Mutating a minibinder against a Gemmiger helix-turn-helix regulator

The starting design is an 81-residue minibinder that rests its fourth and fifth helices against a helix-turn-helix transcriptional regulator from Gemmiger. All structures and outcomes here are model predictions, not experimental findings.

Target sequence: MKINTAKIELMAAKQGMTETMLAAAMKMTPQNYYTIRRRGSCKAVTVVRIARALNCEPEEIIIPES

Starting binder sequence: MTIDEIVDAFLALSEEEKERQLEATFDAILDALSEEDKRILKEKTSGEPAPESPNVERIFELMDEVEDGDVTDAFWRRLLQ

Here is the predicted structure of the unmutated complex.
């Protein structure tokens, strides 16, 4: 699933979260988060983990594919 | 095996085989990485300026095809030890 990395970063920043803090909230290494951000996509389970860390709905951070 | 050979072999697999071979592929990468390439990987992922490494770029090319976040996270944890 494609993810809106710019929006994720903005939402994290609004909550005072660094990239390291966001990765920790998702229970992953900062290096693994870097890999996801570089790729711009992840599995649905990972989208749910990001959304839970941000307290948002998964639909807010995905980019629809056609 | 070289990093190039490992990455080429993985990318040539069908999607079904990629899922089955993913952990073994990362095991092979860890065994083949030089200490210099491990350092470059750590530098690039920490946001520091890092020299170019063809091996590192091939590893990221492979990682761009891998969406299993738990397997990639396990790789990073093993590398960082």
């Amino acid at each position: 699933m494609k993810i809106n990395t710019a929006k994720i970063e903005l939402m994290a920043a609004k909550q005072g979260m660094t990239e390291t803090m966001l990765a920790a909230a998702m229970k992953m290494t900062p290096q693994n988060y870097y890999t996801i951000r570089r790729r711009g996509s992840c599995k649905a389970v990972t989208v749910v983990r990001i959304a839970r860390a941000l307290n948002c709905e998964p639909e807010e951070i995905i980019i629809p594919e056609s | 095996m070289t990093i190039d050979e490992i990455v080429d072999a993985f990318l040539a697999l069908s999607e079904e085989e990629k899922e089955r071979q993913l952990e073994a592929t990362f095991d092979a990468i860890l065994d083949a990485l030089s200490e210099e390439d491990k350092r470059i990987l750590k530098e690039k992922t920490s946001g520091e300026p890092a020299p170019e490494s063809p091996n590192v770029e091939r590893i990221f090319e492979l990682m761009d095809e891998v969406e299993d976040g738990d397997v990639t996270d396990a790789f990073w944890r093993r590398l960082l030890q």

On the binder's helix 4, Phe60, Met63 and Asp64 meet a target helix bearing Tyr34, Thr35, Arg38 and Arg39. On helix 5, Asp73 and Trp76 gather around target Asn32, while Asp70 forms a salt bridge with target Arg49. Each round mutates the binder, working from the running best.

Round 1 puts proline in place of Glu67, serine in place of Asp73 and tyrosine in place of Leu80. Glu67 touches target Arg39, Ser41 and Cys42, Asp73 meets target Met28, Thr29 and Asn32, and Leu80 rests on target Gln31. The calculation strongly disfavors the combination. No reliable pose emerges, and the effects of the three mutations cannot be separated.

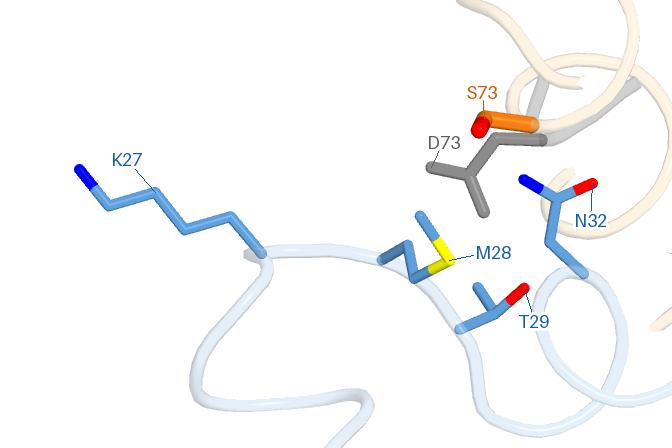
Serine in place of Asp73, laid onto the earlier pose near target Met28, Thr29 and Asn32, with the old side chain gray, the new one orange and target residues blue. Only one of the repeated predictions is pictured each time, with dashes for its possible hydrogen bonds; the discussion ignores those that don't recur across predictions.

Round 2 tries leucine in place of Glu67, the loop residue that lies against target Arg39 and Cys42 and hydrogen-bonds to Ser41. Predicted binding is essentially unchanged, and the starting design stays. Leucine leans on target Arg39 and Lys43, so contact with their long side chains may offset the lost hydrogen bond.

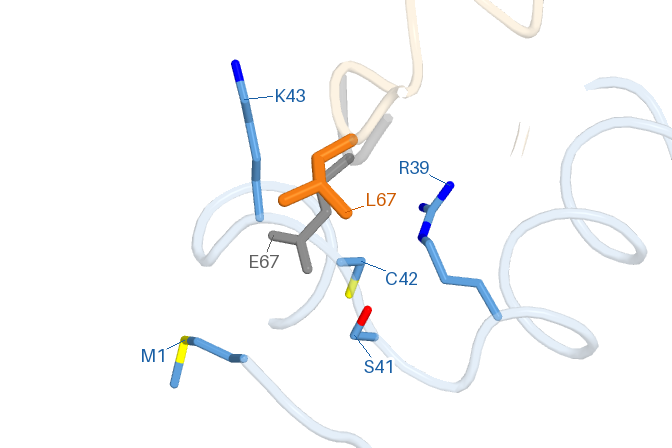
Leucine in place of Glu67, beside target Arg39, Ser41, Cys42 and Lys43.

Round 3 isolates serine in place of Asp73, which hydrogen-bonds to both the backbone and side chain of target Thr29. The variant underperforms in silico. It cannot be placed with confidence, perhaps because serine is too short to reproduce those bonds.

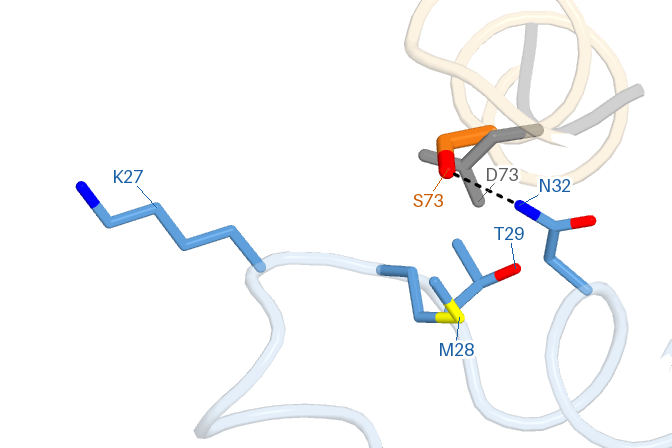
Serine in place of Asp73, near target Lys27, Met28, Thr29 and Asn32.

Round 4 introduces aspartate in place of Gly69, a helix 5 residue whose only contact is a backbone hydrogen bond to target Asn32. The modelled interface improves, and this becomes the running best. Aspartate keeps that bond, touches target Ile36, hydrogen-bonds to Thr46 and forms a salt bridge with Arg39. A small acid seems to fill vacant space beside a positive charge, outweighing the loss of binder Thr72's bond to target Asn32.

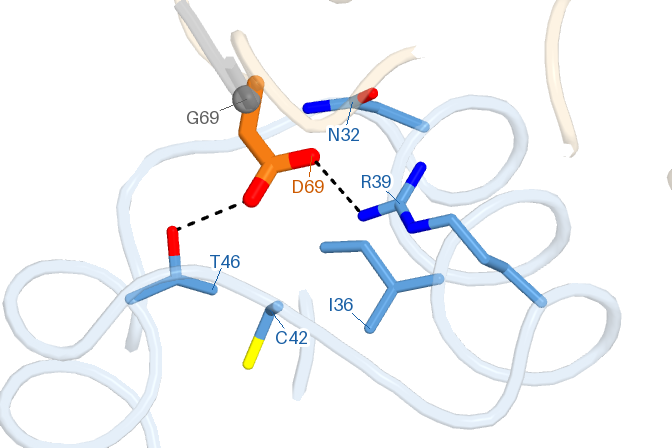
Aspartate in place of Gly69, among target Asn32, Ile36, Arg39 and Thr46.

Round 5 sets threonine in place of Trp76, whose rings cover target Thr29, Gln31, Asn32 and Thr35. Predicted binding is sharply reduced. The model finds no dependable pose, and a small branched side chain probably cannot span this patch.

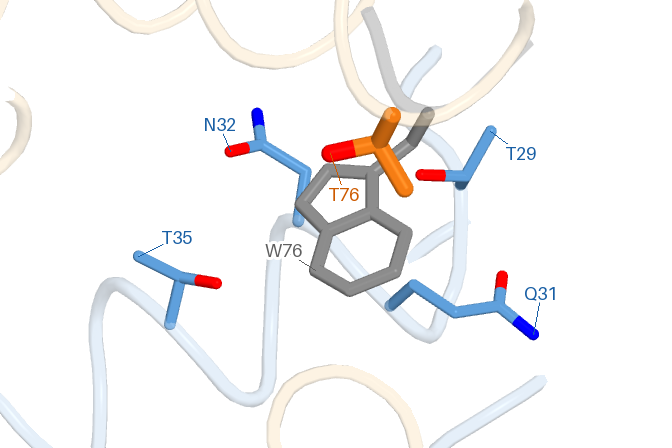
Threonine in place of Trp76, facing target Thr29, Gln31, Asn32 and Thr35.

Round 6 tests proline in place of Asp64, the salt-bridge partner of target Arg38. It underperforms badly in silico, leaving the pose uncertain. Proline lacks the backbone amide hydrogen that helices rely on, so it may distort helix 4.

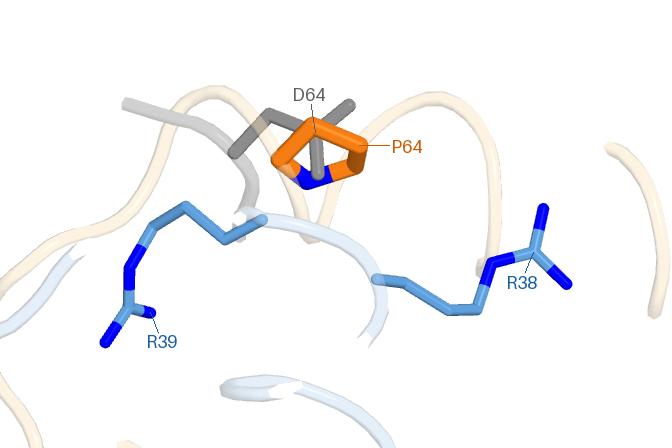
Proline in place of Asp64, near target Arg38 and Arg39.

In round 7, glutamine stands in place of Glu67, which now contacts target Arg39, Ser41, Cys42 and Lys43. The calculation has no real preference, and glutamate stays. Glutamine keeps only the Arg39 contact, while binder Thr72 regains its bond to target Asn32. The charge at position 67 appears dispensable in this design.

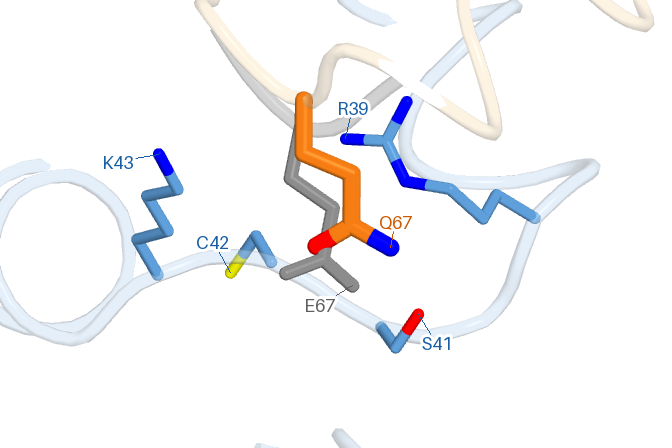
Glutamine in place of Glu67, beside target Arg39, Ser41, Cys42 and Lys43.

Round 8 combines tyrosine in place of Val66, tryptophan in place of Glu67 and isoleucine in place of Asp69. All three old residues touch target Arg39, and Asp69 also bonds to target Thr46. Predicted binding falls steeply, and no trustworthy arrangement results. Removing the acid and crowding the loop with large rings are both plausible causes.

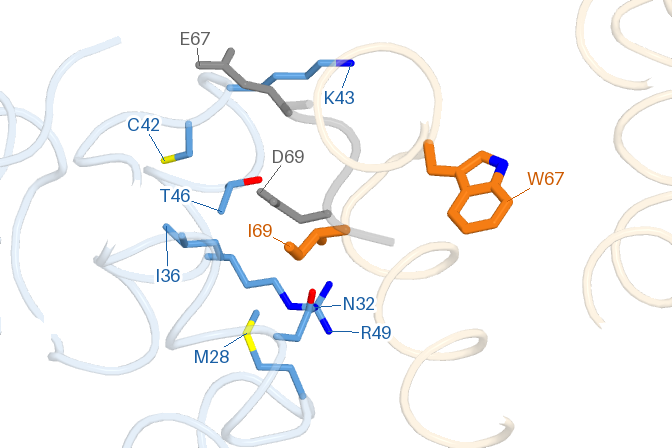
Isoleucine in place of Asp69 and tryptophan in place of Glu67, near target Ile36, Cys42, Lys43 and Thr46.

Round 9 brings alanine in place of Glu19, alanine in place of Glu67 and phenylalanine in place of Trp76. Binder Glu19 has no steady partner, Glu67 bonds to target Ser41, and Trp76 covers the patch around target Gln31. The modelled interface deteriorates. Phenylalanine reaches the same residues as tryptophan, but Ala67 only grazes target Arg39, and binder Met63 leaves target Thr35 as nearby contacts shift. Thinner packing may be responsible, though no single mutation can be blamed.

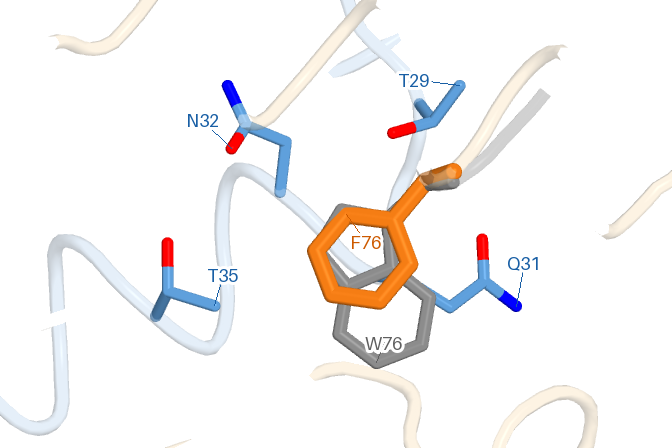
Phenylalanine in place of Trp76, facing target Thr29, Gln31, Asn32 and Thr35.

Round 10 has glycine in place of Glu57, arginine in place of Asp64 and isoleucine in place of Leu80. Glu57 brushes target Arg38, Asp64 pairs with it, and Leu80 meets target Gln31. Predicted binding is about the same, so none is kept. Isoleucine retains the Gln31 contact, glycine makes no steady contact, and Arg64 brings a positive charge close to Arg38. The contacts do not explain this tolerance, but it suggests that proline's problem in round 6 lies in the backbone.

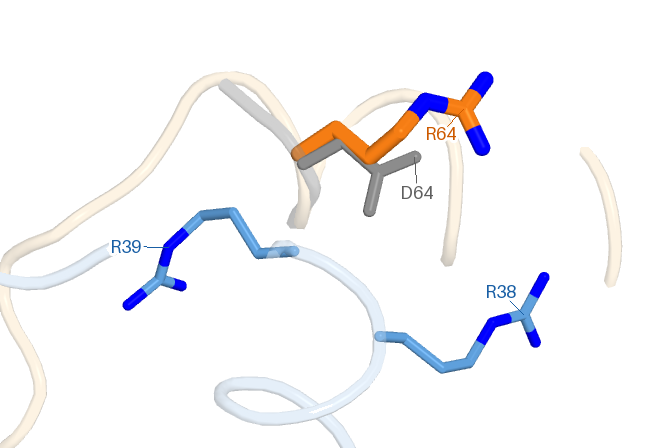
Arginine in place of Asp64, near target Arg38 and Arg39.

Round 11 puts isoleucine in place of Val71, a helix 5 residue with no lasting target contact. The two designs perform alike in silico, and valine stays. Isoleucine also stays clear of the target, and the bonds that binder Thr72 and Asp73 gain to target Asn32 bring no evident advantage.

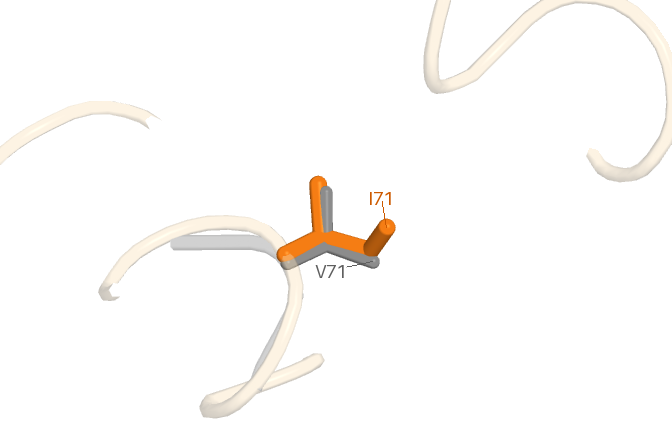
Isoleucine in place of Val71, with no target residue near enough to draw.

Round 12 tries leucine in place of Lys44, a loop residue that just reaches target Tyr34. The mutation is favored by the calculation and joins Asp69 in the running best. Leucine takes over from binder Thr45 against Tyr34, and its hydrophobic side chain probably suits the ring better than lysine does. Elsewhere, binder Lys42 gains a backbone hydrogen bond to target Gln31, Phe60 reaches target Thr35, and Thr72 bonds to target Asn32 again.

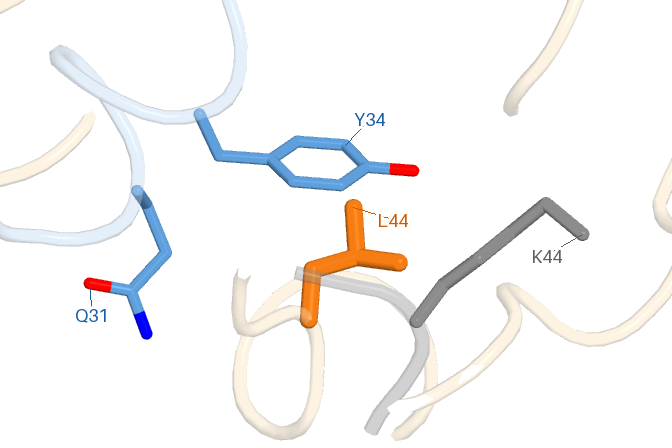
Leucine in place of Lys44, beside target Gln31 and Tyr34.

Round 13 combines tyrosine in place of Met63, tyrosine in place of Val66 and histidine in place of Trp76. Met63 rests on target Thr35, Trp76 hydrogen-bonds to it, and Val66 skims target Lys43. The set is heavily disfavored by the calculation, which settles on no clear pose. Added bulk on helix 4 or the smaller ring at position 76 could be at fault.

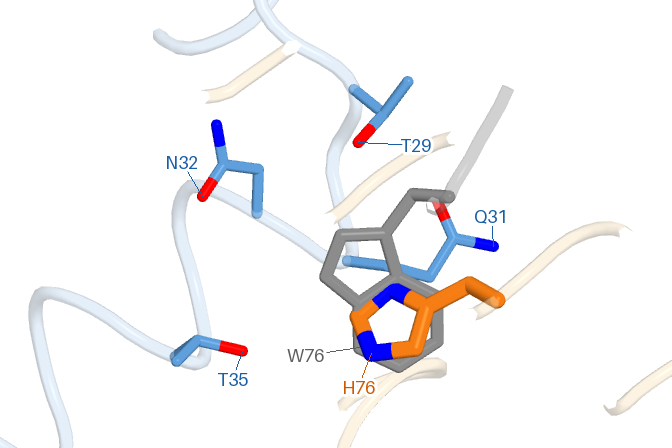
Histidine in place of Trp76, facing target Thr29, Gln31, Asn32 and Thr35.

Round 14 tests glutamine in place of Thr72, which hydrogen-bonds to target Asn32 from helix 5. The modelled interface deteriorates severely. Glutamine lies against target Asn32 and Thr35 without that bond, and binder Phe60 and Met63 both lose Thr35. Despite new hydrogen bonds elsewhere, the longer side chain seems to displace helix 4.

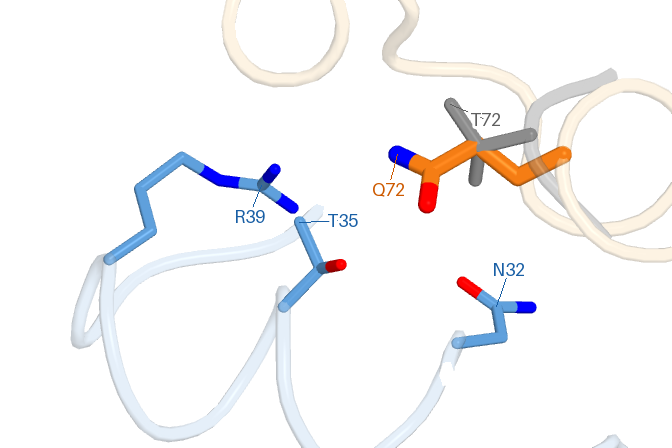
Glutamine in place of Thr72, near target Asn32, Thr35 and Arg39.

Round 15 sets isoleucine in place of Thr72, the same partner of target Asn32. Predicted binding is greatly reduced. Isoleucine touches target Thr35 but offers Asn32 no hydroxyl, and the salt bridge from binder Asp64 to target Arg38 is among the contacts lost. Both replacements suggest that this position needs to be small as well as polar.

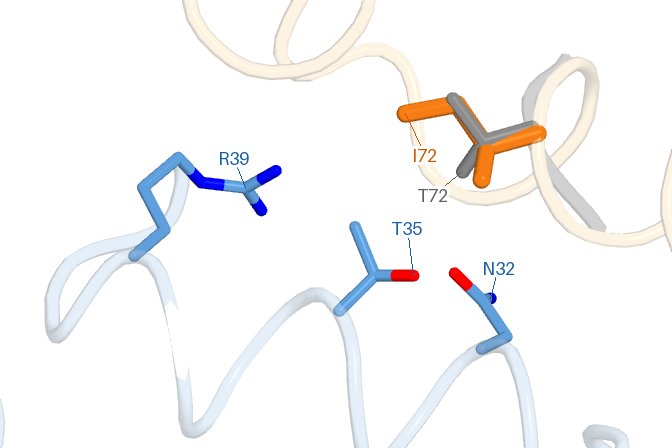
Isoleucine in place of Thr72, near target Asn32, Thr35 and Arg39.

Round 16 brings threonine in place of Val66, tyrosine in place of Trp76 and methionine in place of Arg77. Val66 grazes target Lys43, Trp76 spans target Thr29, Gln31, Asn32 and Thr35, and Arg77 touches Thr29 and bonds to the backbone of target Lys27. The variant outperforms the running best by a wide margin in silico, and all three mutations carry forward. Tyrosine preserves tryptophan's packing and its hydrogen bond to Thr35, while Thr66 and Met77 make only glancing contact. Binder Glu67 gains target Lys43 and Asp73 gains a bond to Asn32, although Phe60 and Thr72 lose contacts. A ring with a hydroxyl may suit this polar patch, but the contacts do not explain so large a gain, and the credit belongs to the set.

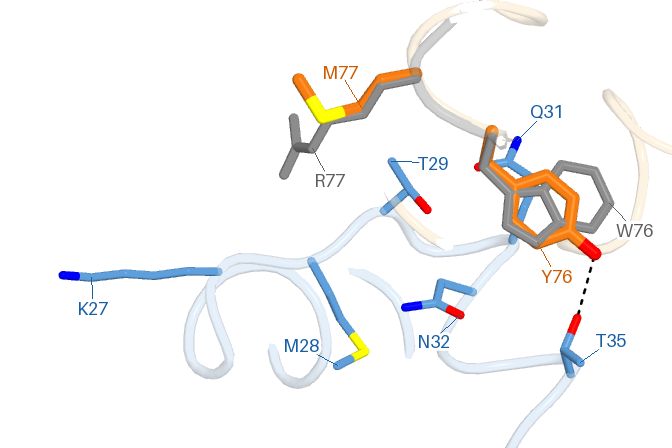
Tyrosine in place of Trp76 and methionine in place of Arg77, near target Lys27, Thr29, Gln31, Asn32 and Thr35.

Round 17 puts lysine in place of Leu44, valine in place of Thr66 and glycine in place of Glu67. Leu44 lies on target Tyr34, Thr66 brushes target Lys43, and Glu67 now forms a salt bridge with target Arg39 alongside its Ser41 bond. The calculation strongly disfavors the result. Lysine still reaches Tyr34, but glycine keeps only a faint contact with Lys43. A stripped, more flexible loop may contribute, as may the two reversions.

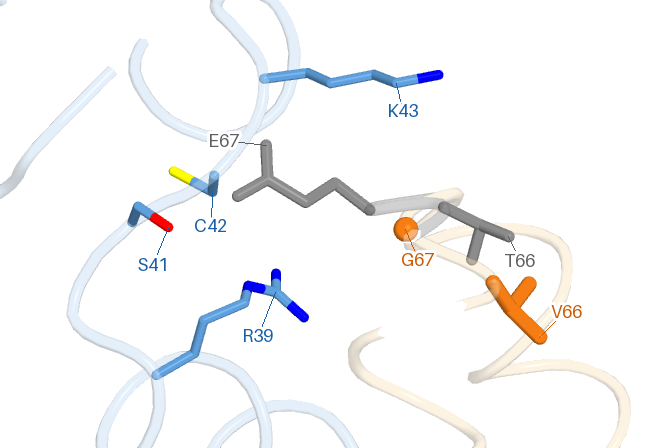
Glycine in place of Glu67 and valine in place of Thr66, beside target Arg39, Ser41, Cys42 and Lys43.

Round 18 has tyrosine in place of Phe60, glutamate in place of Asp69 and glycine in place of Tyr76. Phe60 leans on target Arg38, Asp69 links target Arg39 and Thr46, and Tyr76 covers the patch around target Gln31. Predicted binding drops drastically, with no convincing pose. Losing the ring at 76 is a likely cause, given round 5, though the longer acid may also fit poorly.

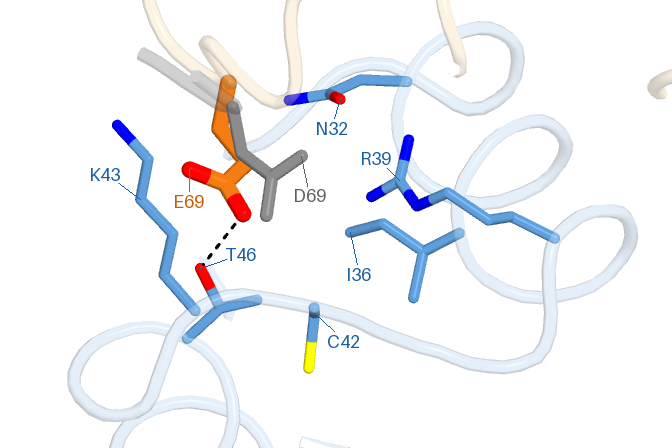
Glutamate in place of Asp69, among target Asn32, Ile36, Arg39 and Thr46.

Round 19 tries tyrosine in place of Phe60, threonine in place of Glu67 and glutamate in place of Met77. Phe60 meets target Arg38, Glu67 holds target Arg39, Ser41 and Lys43, and Met77 skims target Thr29. The variant underperforms greatly in silico. Tyr60 contacts target Tyr34 and Arg38, and Glu77 remains peripheral, but Thr67 keeps only Lys43. The loop's lost contact with Arg39 may matter, although that mutation is never tested alone.

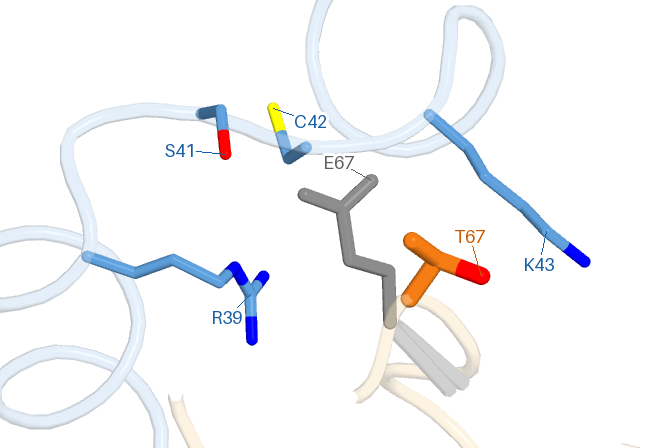
Threonine in place of Glu67, beside target Arg39, Ser41, Cys42 and Lys43.

The best design overall comes from round 16 and differs from the start at Leu44, Thr66, Asp69, Tyr76 and Met77. Its interface is modelled with confidence, and its predicted binding is much improved.

Final binder sequence: MTIDEIVDAFLALSEEEKERQLEATFDAILDALSEEDKRILKELTSGEPAPESPNVERIFELMDETEDDDVTDAFYMRLLQ

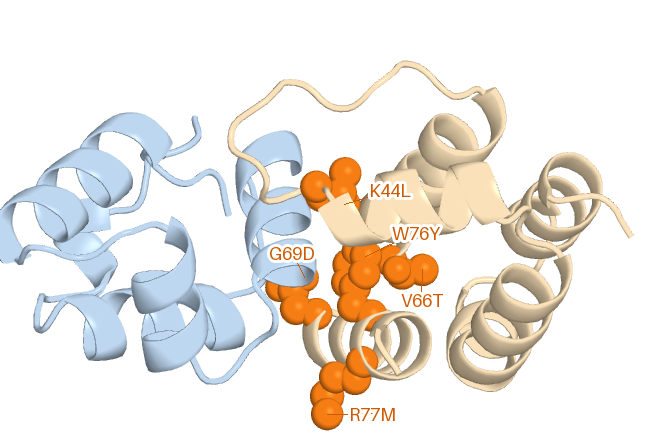
The whole final complex, with the target pale blue, the binder pale orange and side chains that differ from the start as orange spheres.

Against this target, the predictions favor a binder anchored by helix 5. They prefer aspartate at 69 for target Arg39 and Thr46, a small polar threonine at 72, and aspartate at 73 for target Thr29 and Asn32. At 76 they favor a broad ring that can hydrogen-bond to target Thr35, with tyrosine in the best combination. Leucine at binder position 44 adds hydrophobic contact with target Tyr34. The best design also retains Phe60, Met63 and Asp70, though none is tested alone.

Binder position 67 accepts glutamate, glutamine or leucine, all long enough to lie along target Arg39, and even a charge reversal at 64 is tolerated in one combination. The predictions argue against proline at 64, larger residues at 72, and shrinking the side chains at 73 or 76. Less certainly, since the evidence comes from combined mutations, they also discourage short residues at 67 and bulky rings at 66 or 67.